# Designing a minibinder against an MPN domain

The target is an MPN domain-containing protein from Chlorobiaceae.

Target sequence: MKLPRRKFEIIQEHAVRDLPYECCGLLVGRKVVDHRGNIDNIVVEVAPCRNVLYYGKENGFEIAYNEFIDVEREAHSLGLVVVGSYHSHINSTAVPSRNDIDFASAGHSMLIISLYGGVPREVTSWLRRDSGGFHQEQIKVIA

Starting binder: DVIDIILALLGIFPEFREEVEEMLAAADEEEYREFMALIQAAVETDDPEEKERLRRKAYRLFMRMWREYRERQREAQ

A model of the two together, with the target as the first chain:
Amino acid sequence: MKLPRRKFEIIQEHAVRDLPYECCGLLVGRKVVDHRGNIDNIVVEVAPCRNVLYYGKENGFEIAYNEFIDVEREAHSLGLVVVGSYHSHINSTAVPSRNDIDFASAGHSMLIISLYGGVPREVTSWLRRDSGGFHQEQIKVIA
Amino acid sequence: DVIDIILALLGIFPEFREEVEEMLAAADEEEYREFMALIQAAVETDDPEEKERLRRKAYRLFMRMWREYRERQREAQ
């Protein structure tokens, strides 16, 4: 995954702002596939979304379909696509939960940012391949 | 109407009814059956915590089915 520094800062700020709840949002950009079929998602825009589980007892995130579809339509109008999602973990590792794995779509990146004591400490990104593998991908922060 | 029940349970605005119908009609048959079983179980359960758990499972599957549907449309262009 390639992630502009300014867009990464937006994600960090969102994760802090939404405390004590998990934040979530969408990653908008371009999917690049190399000659071997390896996917590299290029993030162009970050769309912070509302986590509709703010008042629930369980950890996790959920983006309403009504908000998702608006982001998808806007991305398409700019010649871009939704390439993935991001969410935060509070006082836990940036490793996908079972629910996160069940949510993952082939070819979409899942970025997880973990906060300890209200401070961002760890960021990971995960990619599901068509073969069914769910693997950590490298995040390349770009200017 | 089954679609109206789905929209209400998942908090989807009525203006998206036609798009949801189109996606469900094009969905993988096994995923559709799993999805409908979750919807029915969520509607029939009286325990609020179990109802919410089932709704969340149904919603996660719905969003996966939606993304798969949109990927197929994009590949067909």

All structures and binding outcomes here are computed predictions, with no affinity measurements behind them.

## Candidate 1

Problem: What does E19K/R67K/R74D do to the starting binder?

Solution: It is predicted to weaken binding greatly, leaving no reliable pose. Binder E19, in helix 2, originally forms a salt bridge with target R73, which lysine would probably repel. In helix 4, R67 hydrogen-bonds to target S105 and the F103 backbone, and lysine offers fewer donors. Any relief from removing R74's positive charge near target K31 appears insufficient.

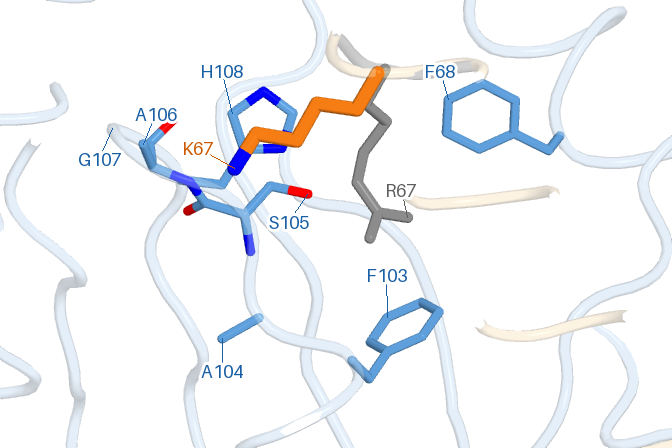
R67K overlaid on the earlier pose, with the old side chain gray, the new one orange, and target residues including F103, S105 and H108 blue. Each close-up shows one of several predicted models, with close polar atoms joined by dashes; the description keeps to bonds found in a majority of the models.

## Candidate 2

Problem: How does the starting binder fare with E19M/W66R?

Solution: Affinity is expected to fall sharply. Binder W66, in helix 4, normally rests against target Y65, F68 and I69, a largely nonpolar patch that may suit arginine poorly. The binder docks differently: R66 hydrogen-bonds to the target N99 backbone, and M19 lies against target R98 and I101.

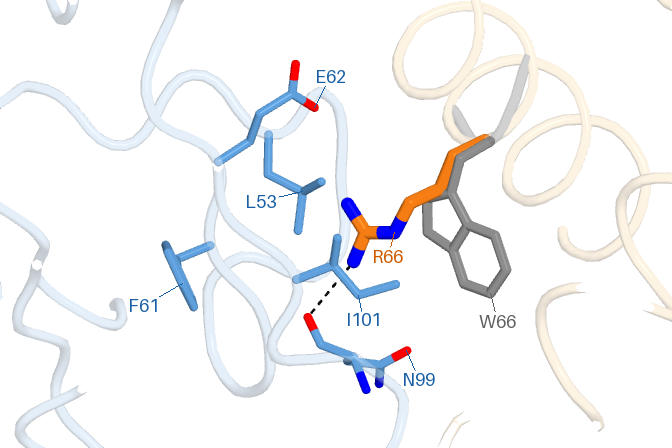
W66R near target L53, F61, E62, N99 and I101, with the old binder overlaid on the new pose.

## Candidate 3

Problem: What follows from R55W/R60Q/M63L, all in helix 4?

Solution: The trio is predicted to destabilize the complex severely, and no dependable pose emerges. Tryptophan cannot keep binder R55's salt bridge to target E62. Glutamine shortens R60's reach toward target N99 and F103, and branched leucine replaces the flexible M63 among target Y65, F68 and F103. Any of these could contribute.

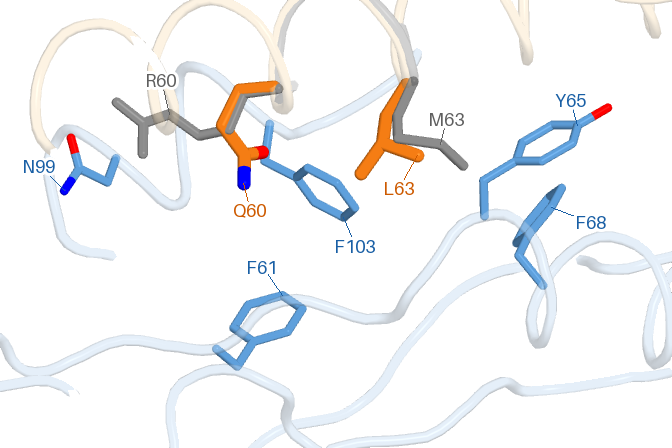
M63L and R60Q overlaid on the earlier pose, near target Y65, F68, N99 and F103.

## Candidate 4

Problem: Does R64E alone, in helix 4, matter?

Solution: It is expected to hurt badly, leaving the pose uncertain. Binder R64 only grazes target D102, A104 and S105, so direct contacts explain little. A negative charge near D102 may be the difficulty.

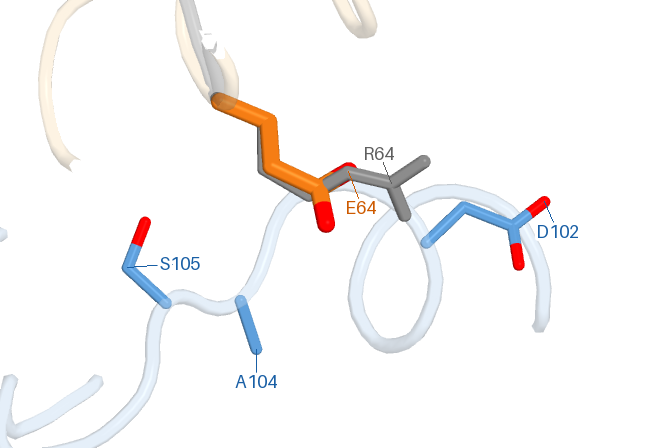
R64E overlaid on the earlier pose, near target D102, A104 and S105.

## Candidate 5

Problem: What happens with F62M, which swaps one hydrophobic helix 4 residue for another?

Solution: The binder is predicted to bind far more weakly, without a trustworthy pose. Its F62 lies against target Y65. This lone mutation suggests that the flat, rigid ring matters, either against the tyrosine or within the binder's own fold.

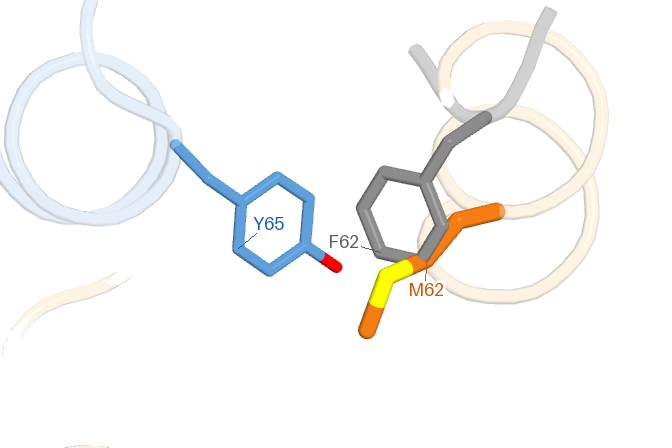
F62M beside target Y65.

## Candidate 6

Problem: How does R56H/R74K, in helix 4, affect binding?

Solution: It is predicted to weaken binding markedly. Binder H56 stays against target L53 but trades arginine's bonds to E58 and the N59 backbone for a hydrogen bond to E62. K74 finds no lasting partner. The pose shifts, and binder Y59 loses its packing on target I63 and A64 and its bond to the Y65 backbone.

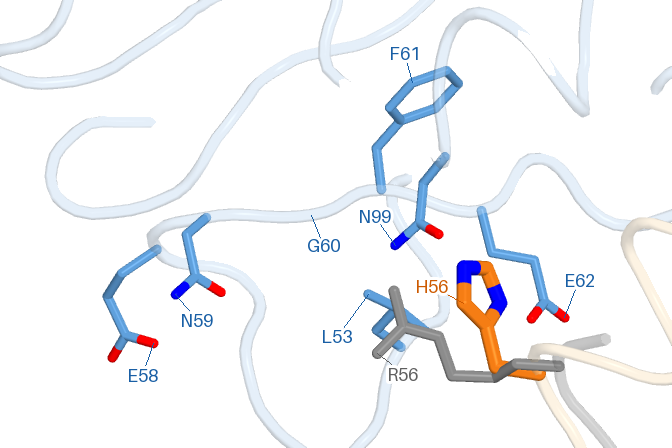
R56H among target L53, E58, N59 and E62.

## Candidate 7

Problem: What comes of F13D/F16H/E49D, in a loop, helix 2 and helix 4 respectively?

Solution: The combination is expected to enhance affinity. Binder D13 keeps the backbone hydrogen bond to target N66 and adds a side-chain bond, a plausible gain since aspartate can accept from an amide. H16 retains target Y65 but lacks phenylalanine's contacts with N66 and I69, while D49 merely brushes target Y55. No mutation can be credited alone, and all three carry forward in the best design so far.

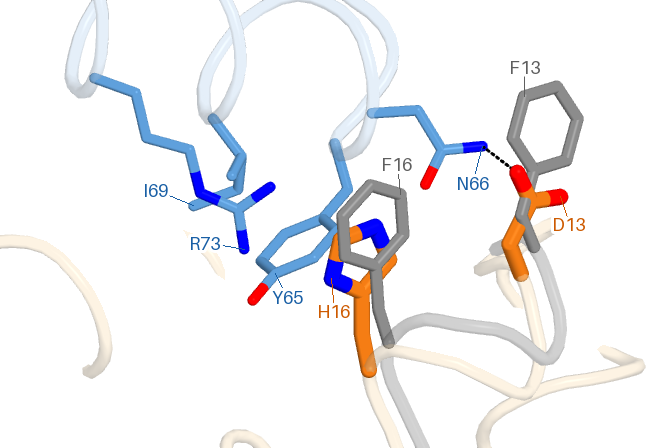
F16H and F13D near target Y65, N66, I69 and R73.

## Candidate 8

Problem: What does I12L/R60W/R74P do to the best design so far?

Solution: It is predicted to destabilize the complex greatly, with no credible pose. Leucine reshapes the loop residue that meets target Y65. Bulky tryptophan may not reproduce binder R60's hydrogen bond to target N99, and proline could disturb the end of helix 4 near target V81.

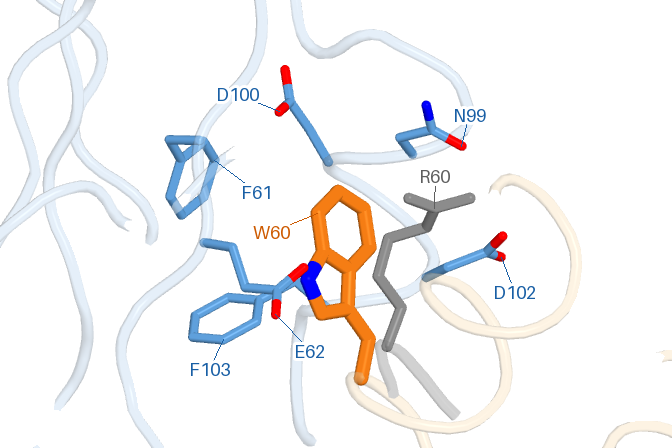
R60W near target N99, D102 and F103.

## Candidate 9

Problem: How does D13L/R56E/R67A fare?

Solution: A large drop in affinity is expected. Binder L13 keeps the backbone bond to target N66 but cannot make the side-chain one. E56 still meets target L53 but loses the bond to the Y55 backbone. A67 only skims target S105, giving up arginine's hydrogen bonds and its packing along F68, F103 and H108, probably because alanine is too short.

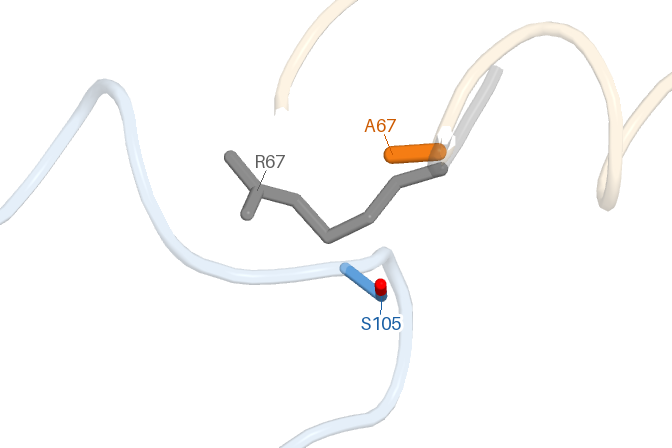
R67A beside target S105, with the old binder overlaid on the new pose.

## Candidate 10

Problem: What is the effect of the conservative pair D49E/M63L?

Solution: The pair is expected to hurt considerably. Binder residue 49 makes only slight contact with target Y55 either way. The clearer change is at 63, where methionine lies against target Y65 and F68 but leucine meets F103 instead. Methionine's unbranched chain may fit these rings better, though M63L is never tested alone.

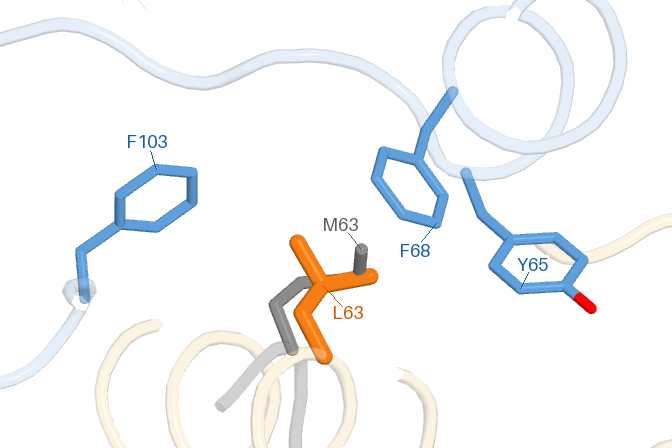
M63L among target Y65, F68 and F103.

## Candidate 11

Problem: What does E52Q/F62L do in helix 4?

Solution: This candidate is predicted to bind much more weakly and has no reliable pose. Binder E52 normally rests on target Y55, and glutamine keeps its size but drops its charge. As with F62M, the ring facing target Y65 is removed, making position 62 the likelier cause.

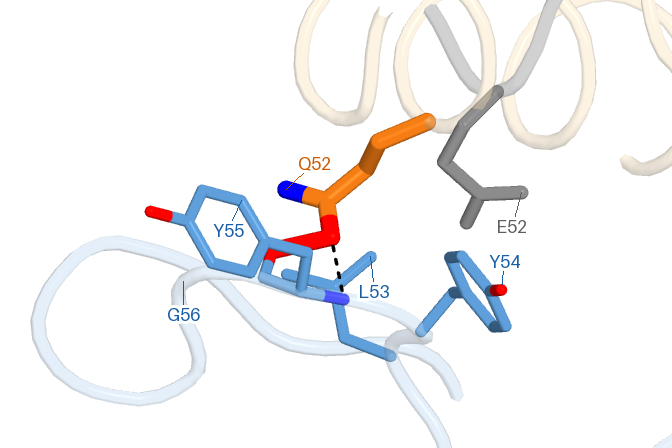
E52Q near target L53, Y54 and Y55.

## Candidate 12

Problem: What happens when W66H puts a smaller ring in helix 4?

Solution: It is predicted to strengthen binding. Binder H66 stays against target Y65 and F68 and gains a hydrogen bond to E72. It gives up target I69, which binder H16 now covers. A compact polar ring seems suited to this border between aromatic and acidic residues, and W66H joins the best design so far.

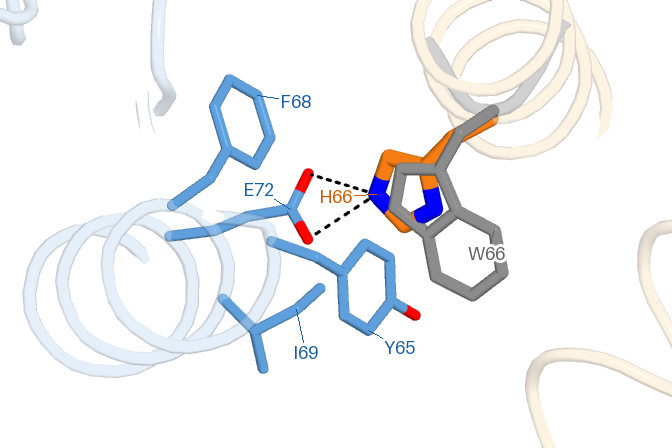
W66H among target Y65, F68, I69 and E72.

## Candidate 13

Problem: How does R56Q/R67Q/Y69W compare with the best design so far?

Solution: Predicted binding is about the same, so it is not adopted. Binder Q56 keeps target L53 but loses the bond to the Y55 backbone. Q67 exchanges bonds to target F103 and S105 for one to H108, and residue 69 has no persistent target contact before or after. New contacts, such as binder V20 on target Y65, may offset the losses.

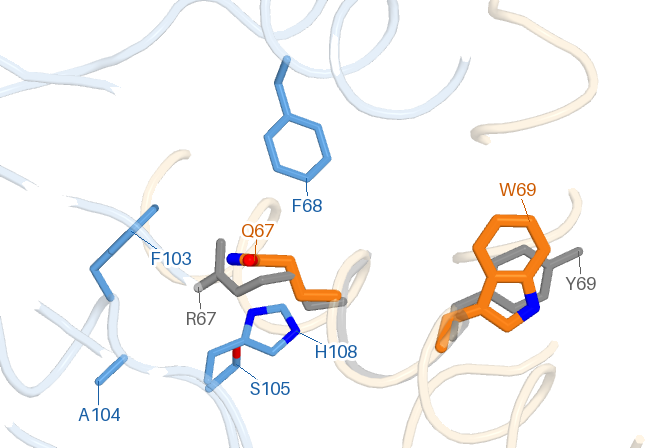
R67Q and Y69W, with target F68, F103, S105 and H108.

## Candidate 14

Problem: What follows from R56P/R74F?

Solution: The pair is expected to reduce affinity steeply. Binder P56 still touches target L53 but loses the Y55 backbone bond. Since glutamine loses that bond too, proline's strain on helix 4 is a more plausible cause. F74 removes the like charge near target K31 but hardly reaches V81.

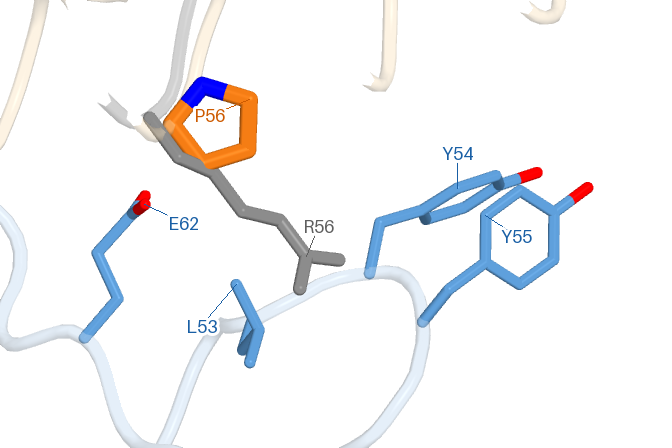
R56P near target L53, Y54, Y55 and E62.

## Candidate 15

Problem: What does R56Q/R67Q do without Y69W?

Solution: Affinity is expected to stay essentially level, and the best design so far stands. Binder Q56 again rests on target L53, while Q67 lies along target F68, S105 and H108 and hydrogen-bonds to H108. The match with candidate 13 suggests that Y69W contributes little.

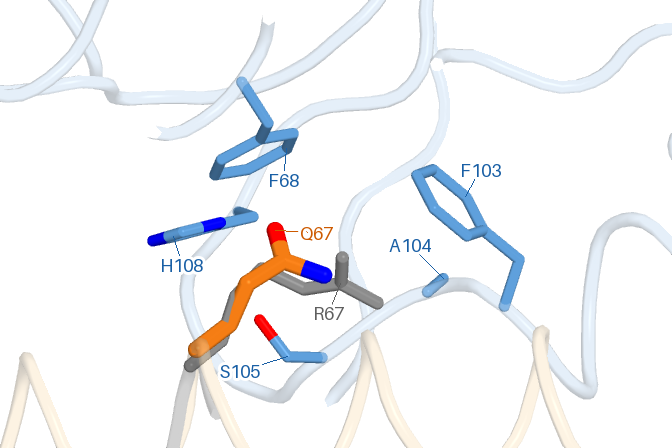
R67Q near target F68, S105 and H108.

## Candidate 16

Problem: How does E19R/E52D/R56H affect the complex?

Solution: It is predicted to destabilize the complex substantially. Binder R19 touches target I69 but replaces a salt bridge to R73 with a like charge. D52 lies against target Y54 and Y55, and H56 again bonds to target E62. Elsewhere, binder R60 and H66 lose their hydrogen bonds to target N99 and E72, so the damage may be spread out.

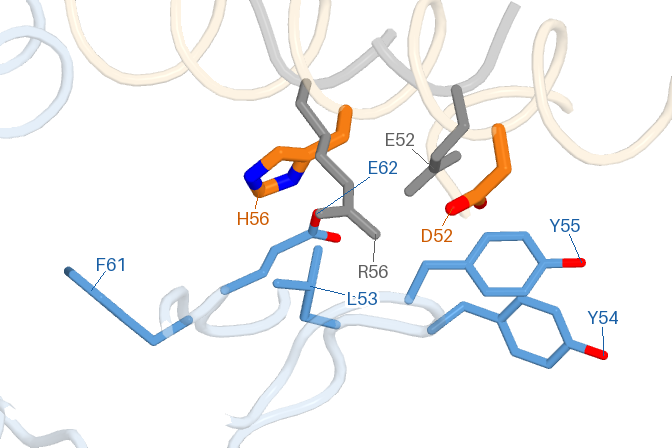
R56H and E52D near target L53, Y54, Y55 and E62.

## Candidate 17

Problem: What does Y59H/R67Q, in helix 4, do?

Solution: The binder is predicted to bind more tightly, and both mutations are kept. Its H59 retains target E62 and the bond to the I63 backbone but gives up tyrosine's contacts with Y65. Q67 hydrogen-bonds to both target S105 and H108, which suits an amide able to donate and accept. R67Q brings no net change alongside R56Q, so the gain could come from H59, from keeping R56, or from the combination.

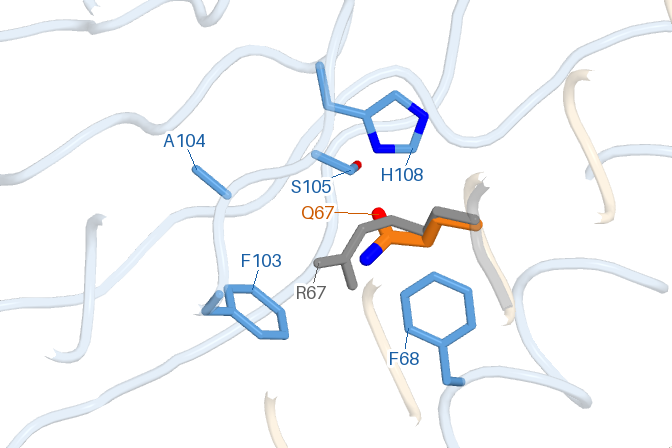
R67Q beside target F68, F103, S105 and H108.

## The best design overall

Candidate 17 carries F13D/F16H/E49D/Y59H/W66H/R67Q. It is predicted to bind far more tightly than the starting binder, with a confidently modelled interface.

Final sequence: DVIDIILALLGIDPEHREEVEEMLAAADEEEYREFMALIQAAVETDDPDEKERLRRKAHRLFMRMHQEYRERQREAQ

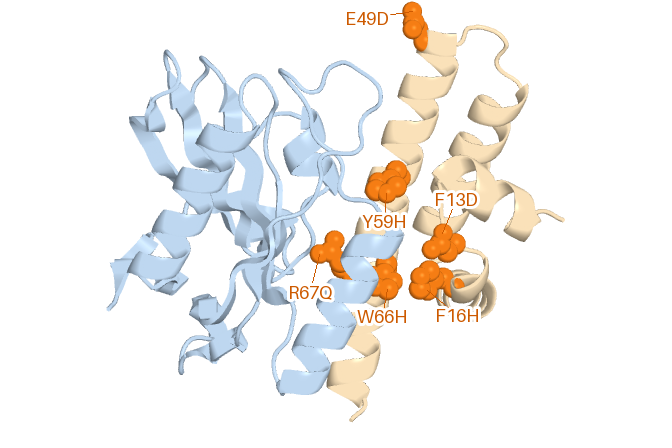
The final complex, with the target pale blue, the binder pale orange, and side chains that differ from the start as orange spheres.

## What this target wants

The predictions favor a binder that covers target Y65 and F68. Binder I12, H16, V20, F62, M63 and H66 gather around Y65, with M63 and H66 also reaching F68. The evidence points to an aromatic ring at 62 and histidine at 66, and less directly to methionine at 63.

Around this patch, the predictions favor polar partners: binder D13 for target N66, H59 for the I63 backbone, H66 for E72, and Q67 for S105 and H108. Of these, only H66 is tested alone. Binder R55 and R70 pair with target E62 and E72, while R60 and R64 bond to target N99 and the D102 backbone. Position 56 accepts arginine or, alongside Q67, glutamine.

The clearest mutations to avoid are R64E and F62M, each predicted to hurt greatly on its own. Proline in helix 4, histidine at 56, leucine at 63, alanine at 67 and a positive charge at 19 also look unfavorable, though each appears only in combination.